User: The target is protease synthase and sporulation negative regulatory protein PAI 1 from Hyphomicrobiales.

Target sequence: MIRPANLTDASSLAALGLEVWLNTYIRNGVSAFFADYALEHFTAAGFEEILARTDQTILVSQNTVGIDGFIQITSGAPSPVPGCSDLEIAKLYVQPRHQGSGAGGRLLQAALRVCAGTGRPDVWLAVNAENQRAMEFYLRKGFAKAGETRFQIDRQSYPNHVLRYDLALVGA

Starting minibinder: MTEKEQMEEYFAITLSRMLNDIIDVKAEIKRLKKKNKKNGGKYDKKIEKLEILLQFMVKVMERFIEEIKEWEKKQ

Predicted starting complex, target first:
């Protein structure tokens, strides 16, 4: 079941975010350096603050036990390329053991319905440009390439695509 | 969903999240550097830790992209 998050979800959201982050980045033992960052970053208080903001929306995927994923939508988030509104799909987390279950796609579809309700013409997201499989998934969901951008880390430059979904398609 | 479609969804969502994580850390570093100009280096240690984290997160993303390529070759 996909539903809006509420304040009582804050600790579950923090725990899920922590689980996903550790699973993603910590593959061979948990050092204090990374643990300290993760525990400071994913907190119930932090999610309570997000849930109180009018420019942030969180939808949760709830199974019979608890939440197994969430998606975060940000308004007032200018795209790095022209031709997009200020509405962004900012975060999409799926519990590692439920990856590939379709929960990610269901969260995305529900987020698009919520975005359509805002009156914006479209919503955008960024994806790394070096992998065609990541783009194919979003293209099959109805996103289209809106432009390219890069981010810099020291002397390295990493290409990204900005993808855009036309929210008129939700009603069709 | 087929197993291939399940893996493709997982790859797409994970790469998008890694990119957002990197962008968020970069933005925080930029914000702290701006604050540091008026605070005599108060945030030097925090910035250094975040820069180390950022390099690590990029390495993880690069390895994940290679894992996707290896998976594709087996299909």

Model: Every structure and binding effect discussed here is computed, not measured.

User: The first mutant changes R to I at position 17 and E to Y at position 62. Binder R17, in helix 1, touches target V20 and Y93 and hydrogen-bonds to T24; E62, in helix 2, bonds to target Y158. What happens?

Model: Affinity is expected to stay about level, so the starting design remains the current lead. I17 keeps the packing without the bond, while Y62 lies against target Y158 and bonds to E130. The losses and gains may cancel.

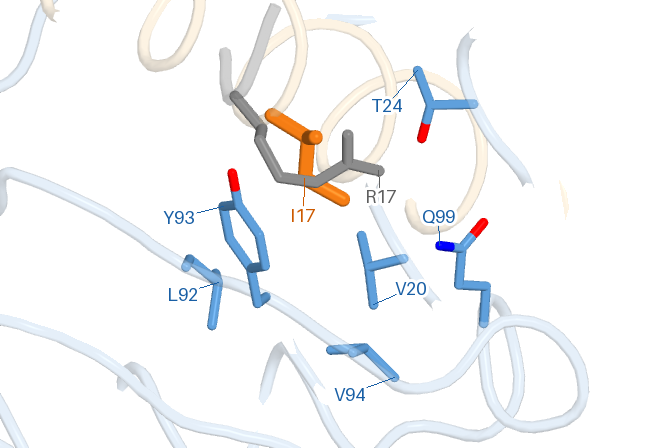
R to I at position 17 near target V20, T24 and Y93, with the old side chain gray, the new one orange and target residues blue. Each close-up shows one of several predicted models, with close polar atoms joined by dashes; the text follows the consensus of the predictions, so the two can differ.

User: What about Y to N at position 10 and L to V at position 19, both in helix 1? Y10 touches target Q99, and L19 meets target A126, V127, F151 and N160.

Model: This pair is expected to be neutral and is not kept. N10 still reaches Q99, and the shorter V19 touches N128 and F151. Retaining Q99 and F151 may be enough.

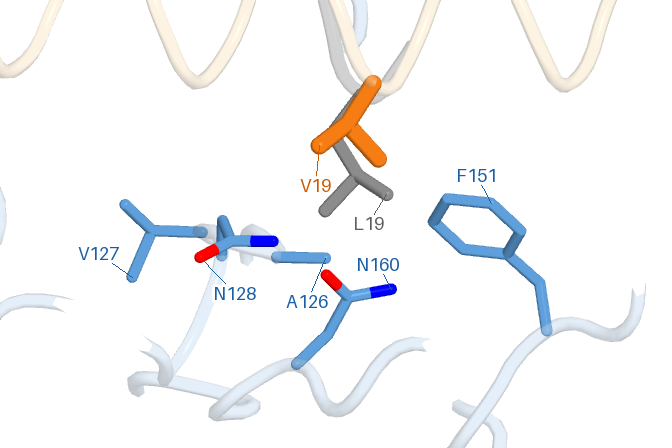
L to V at position 19, with target A126, N128, F151 and N160.

User: And K to E at position 26 with F to L at position 56? K26, in helix 1, touches target F151 and bonds to the Q152 backbone. F56, in helix 2, rests against target Y25 and F34.

Model: Little change is expected, and the current lead stands. E26 only grazes the target, while L56 meets target F33 and F34. Leucine probably preserves enough hydrophobic contact with these rings.

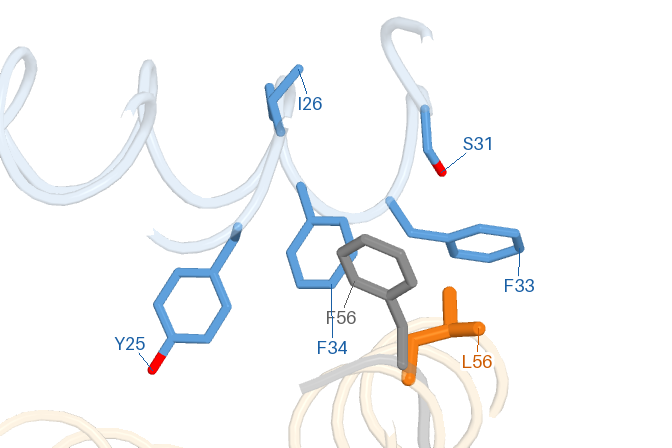
F to L at position 56, with target Y25, F33 and F34.

User: Suppose we change S to F at position 16 and V to I at position 60. S16, in helix 1, bonds to target Y138; V60, in helix 2, touches target Y25.

Model: The mutant is expected neither to help nor to hurt, and is set aside. F16 contacts target I89 through L92, L125 and A126, and I60 adds target F34. The extra packing may be offset by lost hydrogen bonds from binder positions 16 and 20.

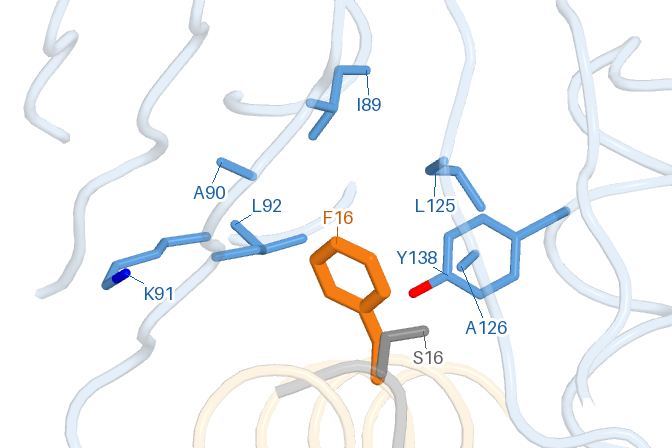
S to F at position 16, with target I89, L92, A126 and Y138.

User: How about L to H at position 19 and I to R at position 23? L19 sits against target A126, V127, F151 and N160, while I23, a turn along helix 1, has no consistent target contact.

Model: Together they are expected to enhance affinity, making this the current lead. H19 keeps most of the packing and hydrogen-bonds to N160, and R23 forms a salt bridge with target E88. Pairing these polar target groups probably helps, though neither substitution can be credited alone.

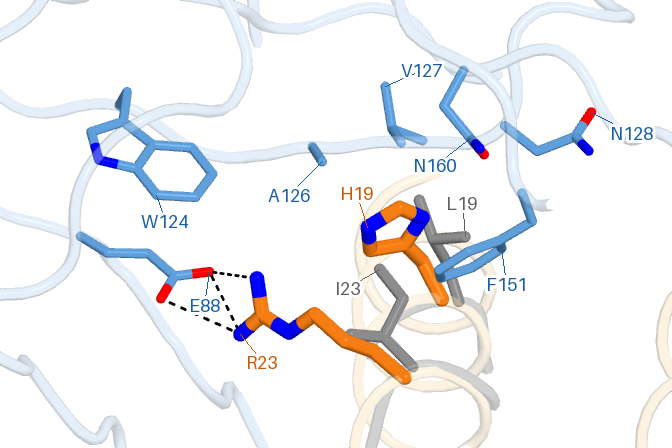
L to H at position 19 and I to R at position 23, with target E88, F151 and N160.

User: What follows from Q to L at position 6 and I to L at position 52? Q6, in helix 1, touches target G100; I52, in helix 2, touches target F33.

Model: This mutant is expected to hurt, so it is dropped. Both leucines keep those partners, leaving no obvious local cause. Elsewhere, packing weakens between binder S16 and target Y138, and between binder F56 and target I26.

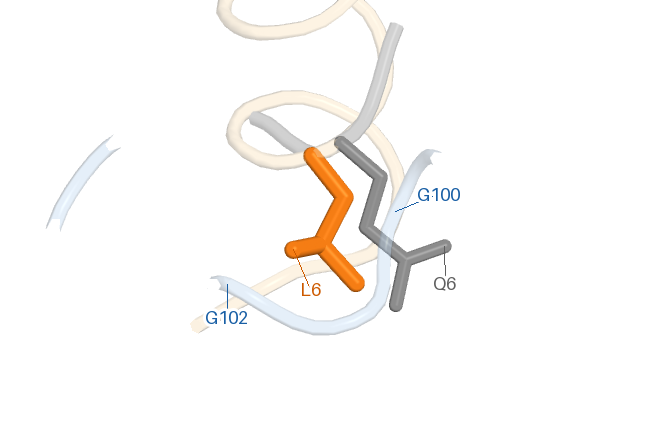
Q to L at position 6, with target G100 and G102.

User: Take A to V at position 12 and Q to L at position 55. A12, in helix 1, nestles against target F137 and Y138, its backbone bonding to Y138. Q55, in helix 2, skims target I153 and D154.

Model: The pair is expected to reduce affinity, and the current lead holds. V12 adds target A134 but loses the backbone bond, while L55 stays peripheral. Binder E9 also loses its bond to target G104. Branched valine may crowd a snug site, although the other substitution could contribute.

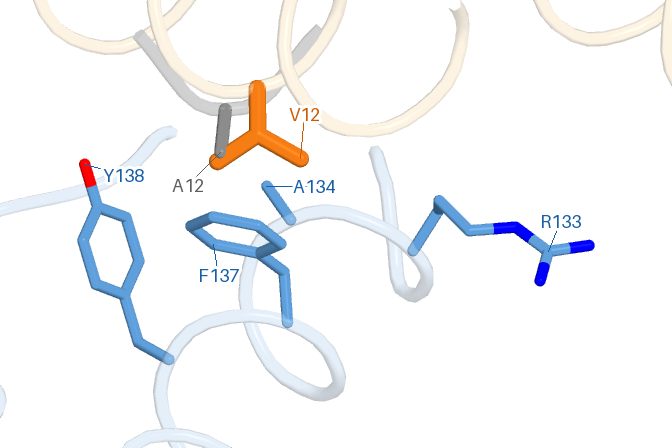
A to V at position 12, with target A134, F137 and Y138.

User: What of Q to E at position 6 and K to L at position 26? Q6 touches target G100; K26 touches target I153 and bonds to the Q152 backbone.

Model: No real shift in affinity is expected, so neither is kept. E6 stays by G100, and L26 lies against target F151 and I153. Hydrophobic contact may substitute for the bond.

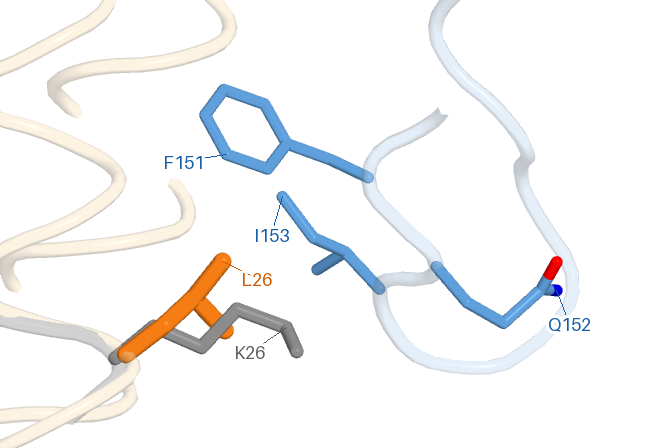
K to L at position 26, with target F151, Q152 and I153.

User: Consider F to Y at position 11 and L to V at position 54. F11, in helix 1, contacts target A134; L54, in helix 2, contacts target I153.

Model: Binding is expected to be much the same, leaving the current lead in place. Y11 retains A134, while V54 hardly reaches I153. The added hydroxyl finds no target partner, and the I153 contact seems dispensable.

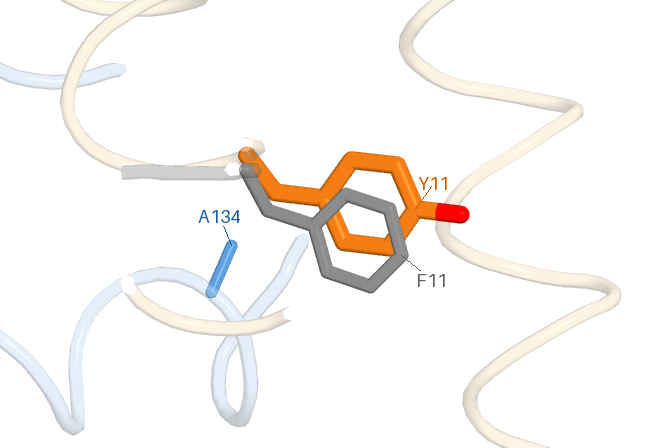
F to Y at position 11, with target A134.

User: And D to E at position 21 with L to V at position 53? D21, in helix 1, bonds to target Y25 and forms a salt bridge with K91. L53, in helix 2, meets target W21, F33, F34 and Y37.

Model: This combination is expected to help and becomes the current lead. E21 bonds to both Y25 and Y93, lying against K91 without the salt bridge. V53 keeps F33 and Y37. Glutamate's longer reach may suit the tyrosine hydroxyls, but the smaller valine could also improve the fit.

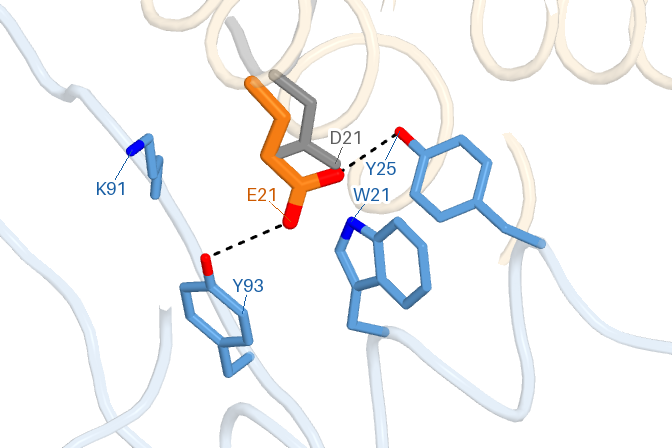
D to E at position 21, with target Y25, K91 and Y93.

User: What about N to S at position 20 and K to R at position 49? N20, in helix 1, touches target K91 and bonds to E88 and the A90 backbone. K49, in helix 2, touches target F33 and Y37 and pairs with E40.

Model: Affinity is expected to hold steady, and the mutant is not adopted. S20 loses E88 but keeps the rest; R49 retains only F33. The links to these glutamates apparently matter little.

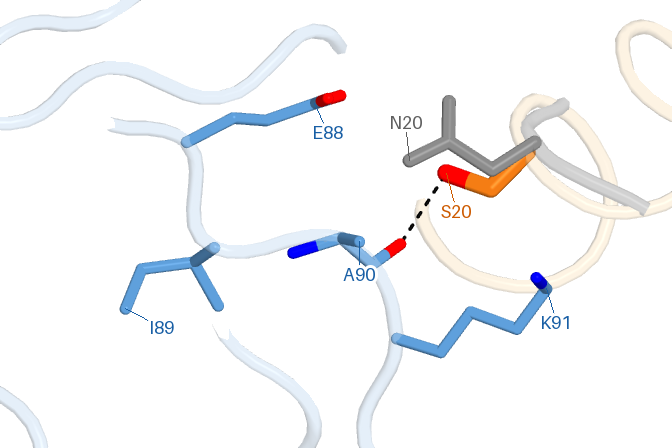
N to S at position 20, with target E88, A90 and K91.

User: How do E to D at position 5 and I to K at position 65 fare? E5, in helix 1, touches target R140. I65, in helix 2, meets target N128 and E130, its backbone bonding to N131.

Model: They are expected to make little difference, so the current lead stays. D5 only brushes R140, and K65 bonds to N128. This polar patch seems to accept either packing or hydrogen bonding.

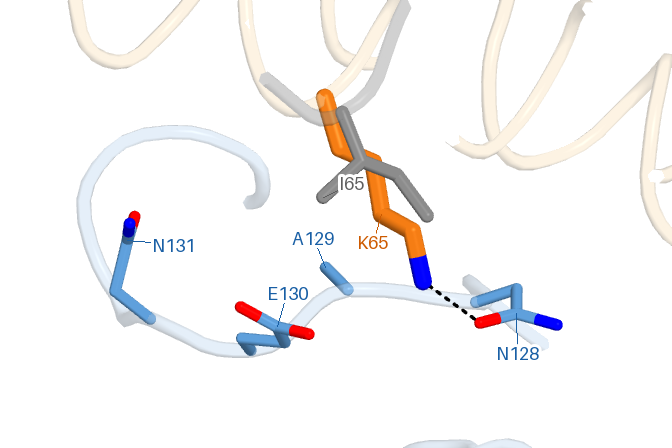
I to K at position 65, with target N128, E130 and N131.

User: Try K to Y at position 4 and L to I at position 15, both in helix 1. K4 sits near the like-charged target R133; L15 touches target V127 and N128.

Model: The expected effect is negligible, and neither carries forward. Y4 lies against R133 and bonds to it, while I15 draws back from its partners. Relief of repulsion may balance looser packing.

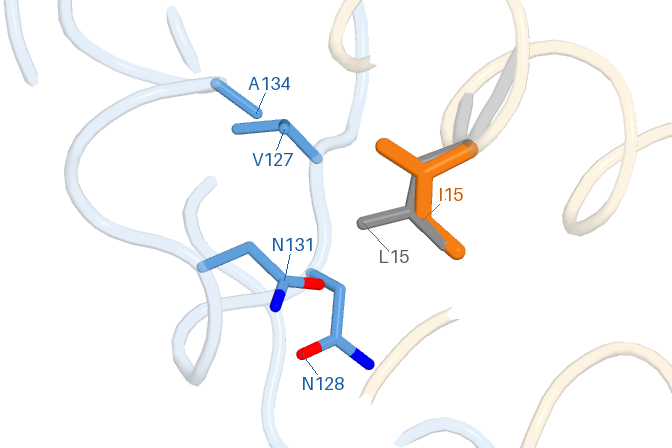
L to I at position 15, with target V127, N128, N131 and A134.

User: What if we change K to R at position 4 and K to Y at position 49? K4 is near target R133; K49 touches target F33 and Y37 and pairs with E40.

Model: Again affinity is expected to be similar, with no change of lead. R4 leaves the repulsion in place. Y49 contacts F33 and Y37 and bonds to their backbones, while binder K46 takes over E40, perhaps compensating.

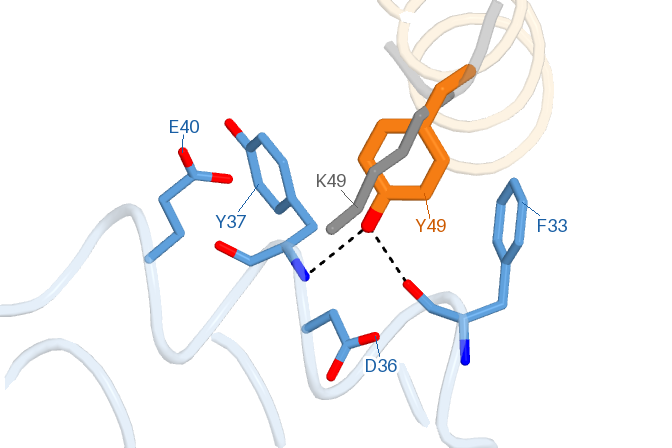
K to Y at position 49, with target F33, Y37 and E40.

User: And E to D at position 5 together with L to I at position 15? E5 touches target R140, and L15 touches target V127 and N128.

Model: This is expected to leave binding essentially unchanged, so it is not kept. D5 now forms a salt bridge with R140, while I15 again makes only glancing contact. Both mutants containing D5 come out level, suggesting the bridge adds little.

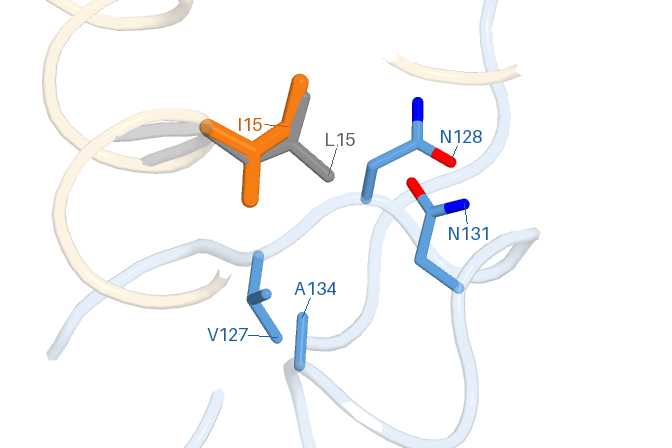
L to I at position 15, with target V127, N128, N131 and A134.

User: Which design is best overall, and what does this target want?

Model: The best carries L to H at position 19, I to R at position 23, D to E at position 21 and L to V at position 53. It has a confidently modelled interface and is predicted to bind far better than the start.

Its sequence: MTEKEQMEEYFAITLSRMHNEIRDVKAEIKRLKKKNKKNGGKYDKKIEKLEIVLQFMVKVMERFIEEIKEWEKKQ

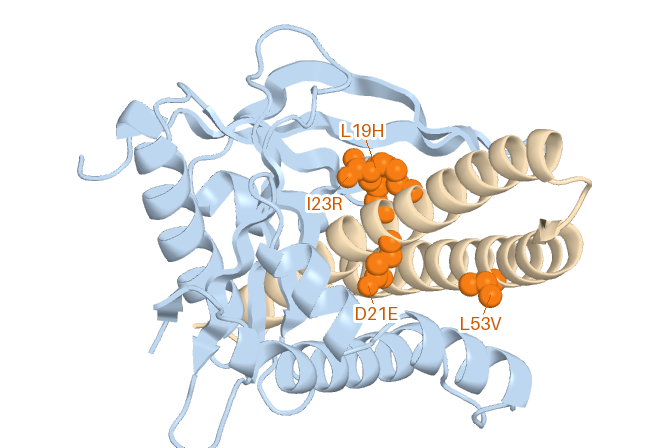
The final complex, with the target pale blue, the binder pale orange and side chains that differ from the start as orange spheres.

The predictions favor polar partners along binder helix 1: histidine at 19 for target N160, glutamate at 21 for target Y25 and Y93, and arginine at 23 for target E88. Alanine at 12 suits the site beside target F137 and Y138. In helix 2, they favor hydrophobic side chains at 53, 56, 57 and 60 against the target's aromatic patch around Y25, F33 and Y37, with valine sufficient at 53.

Binder positions 4, 5, 26, 49 and 65 tolerate the alternatives tried, and extra packing alone, as at 16, brings no expected gain. The predictions argue against valine at 12 with leucine at 55, and against leucines at both 6 and 52. All these substitutions come in pairs, so their individual effects remain inferences.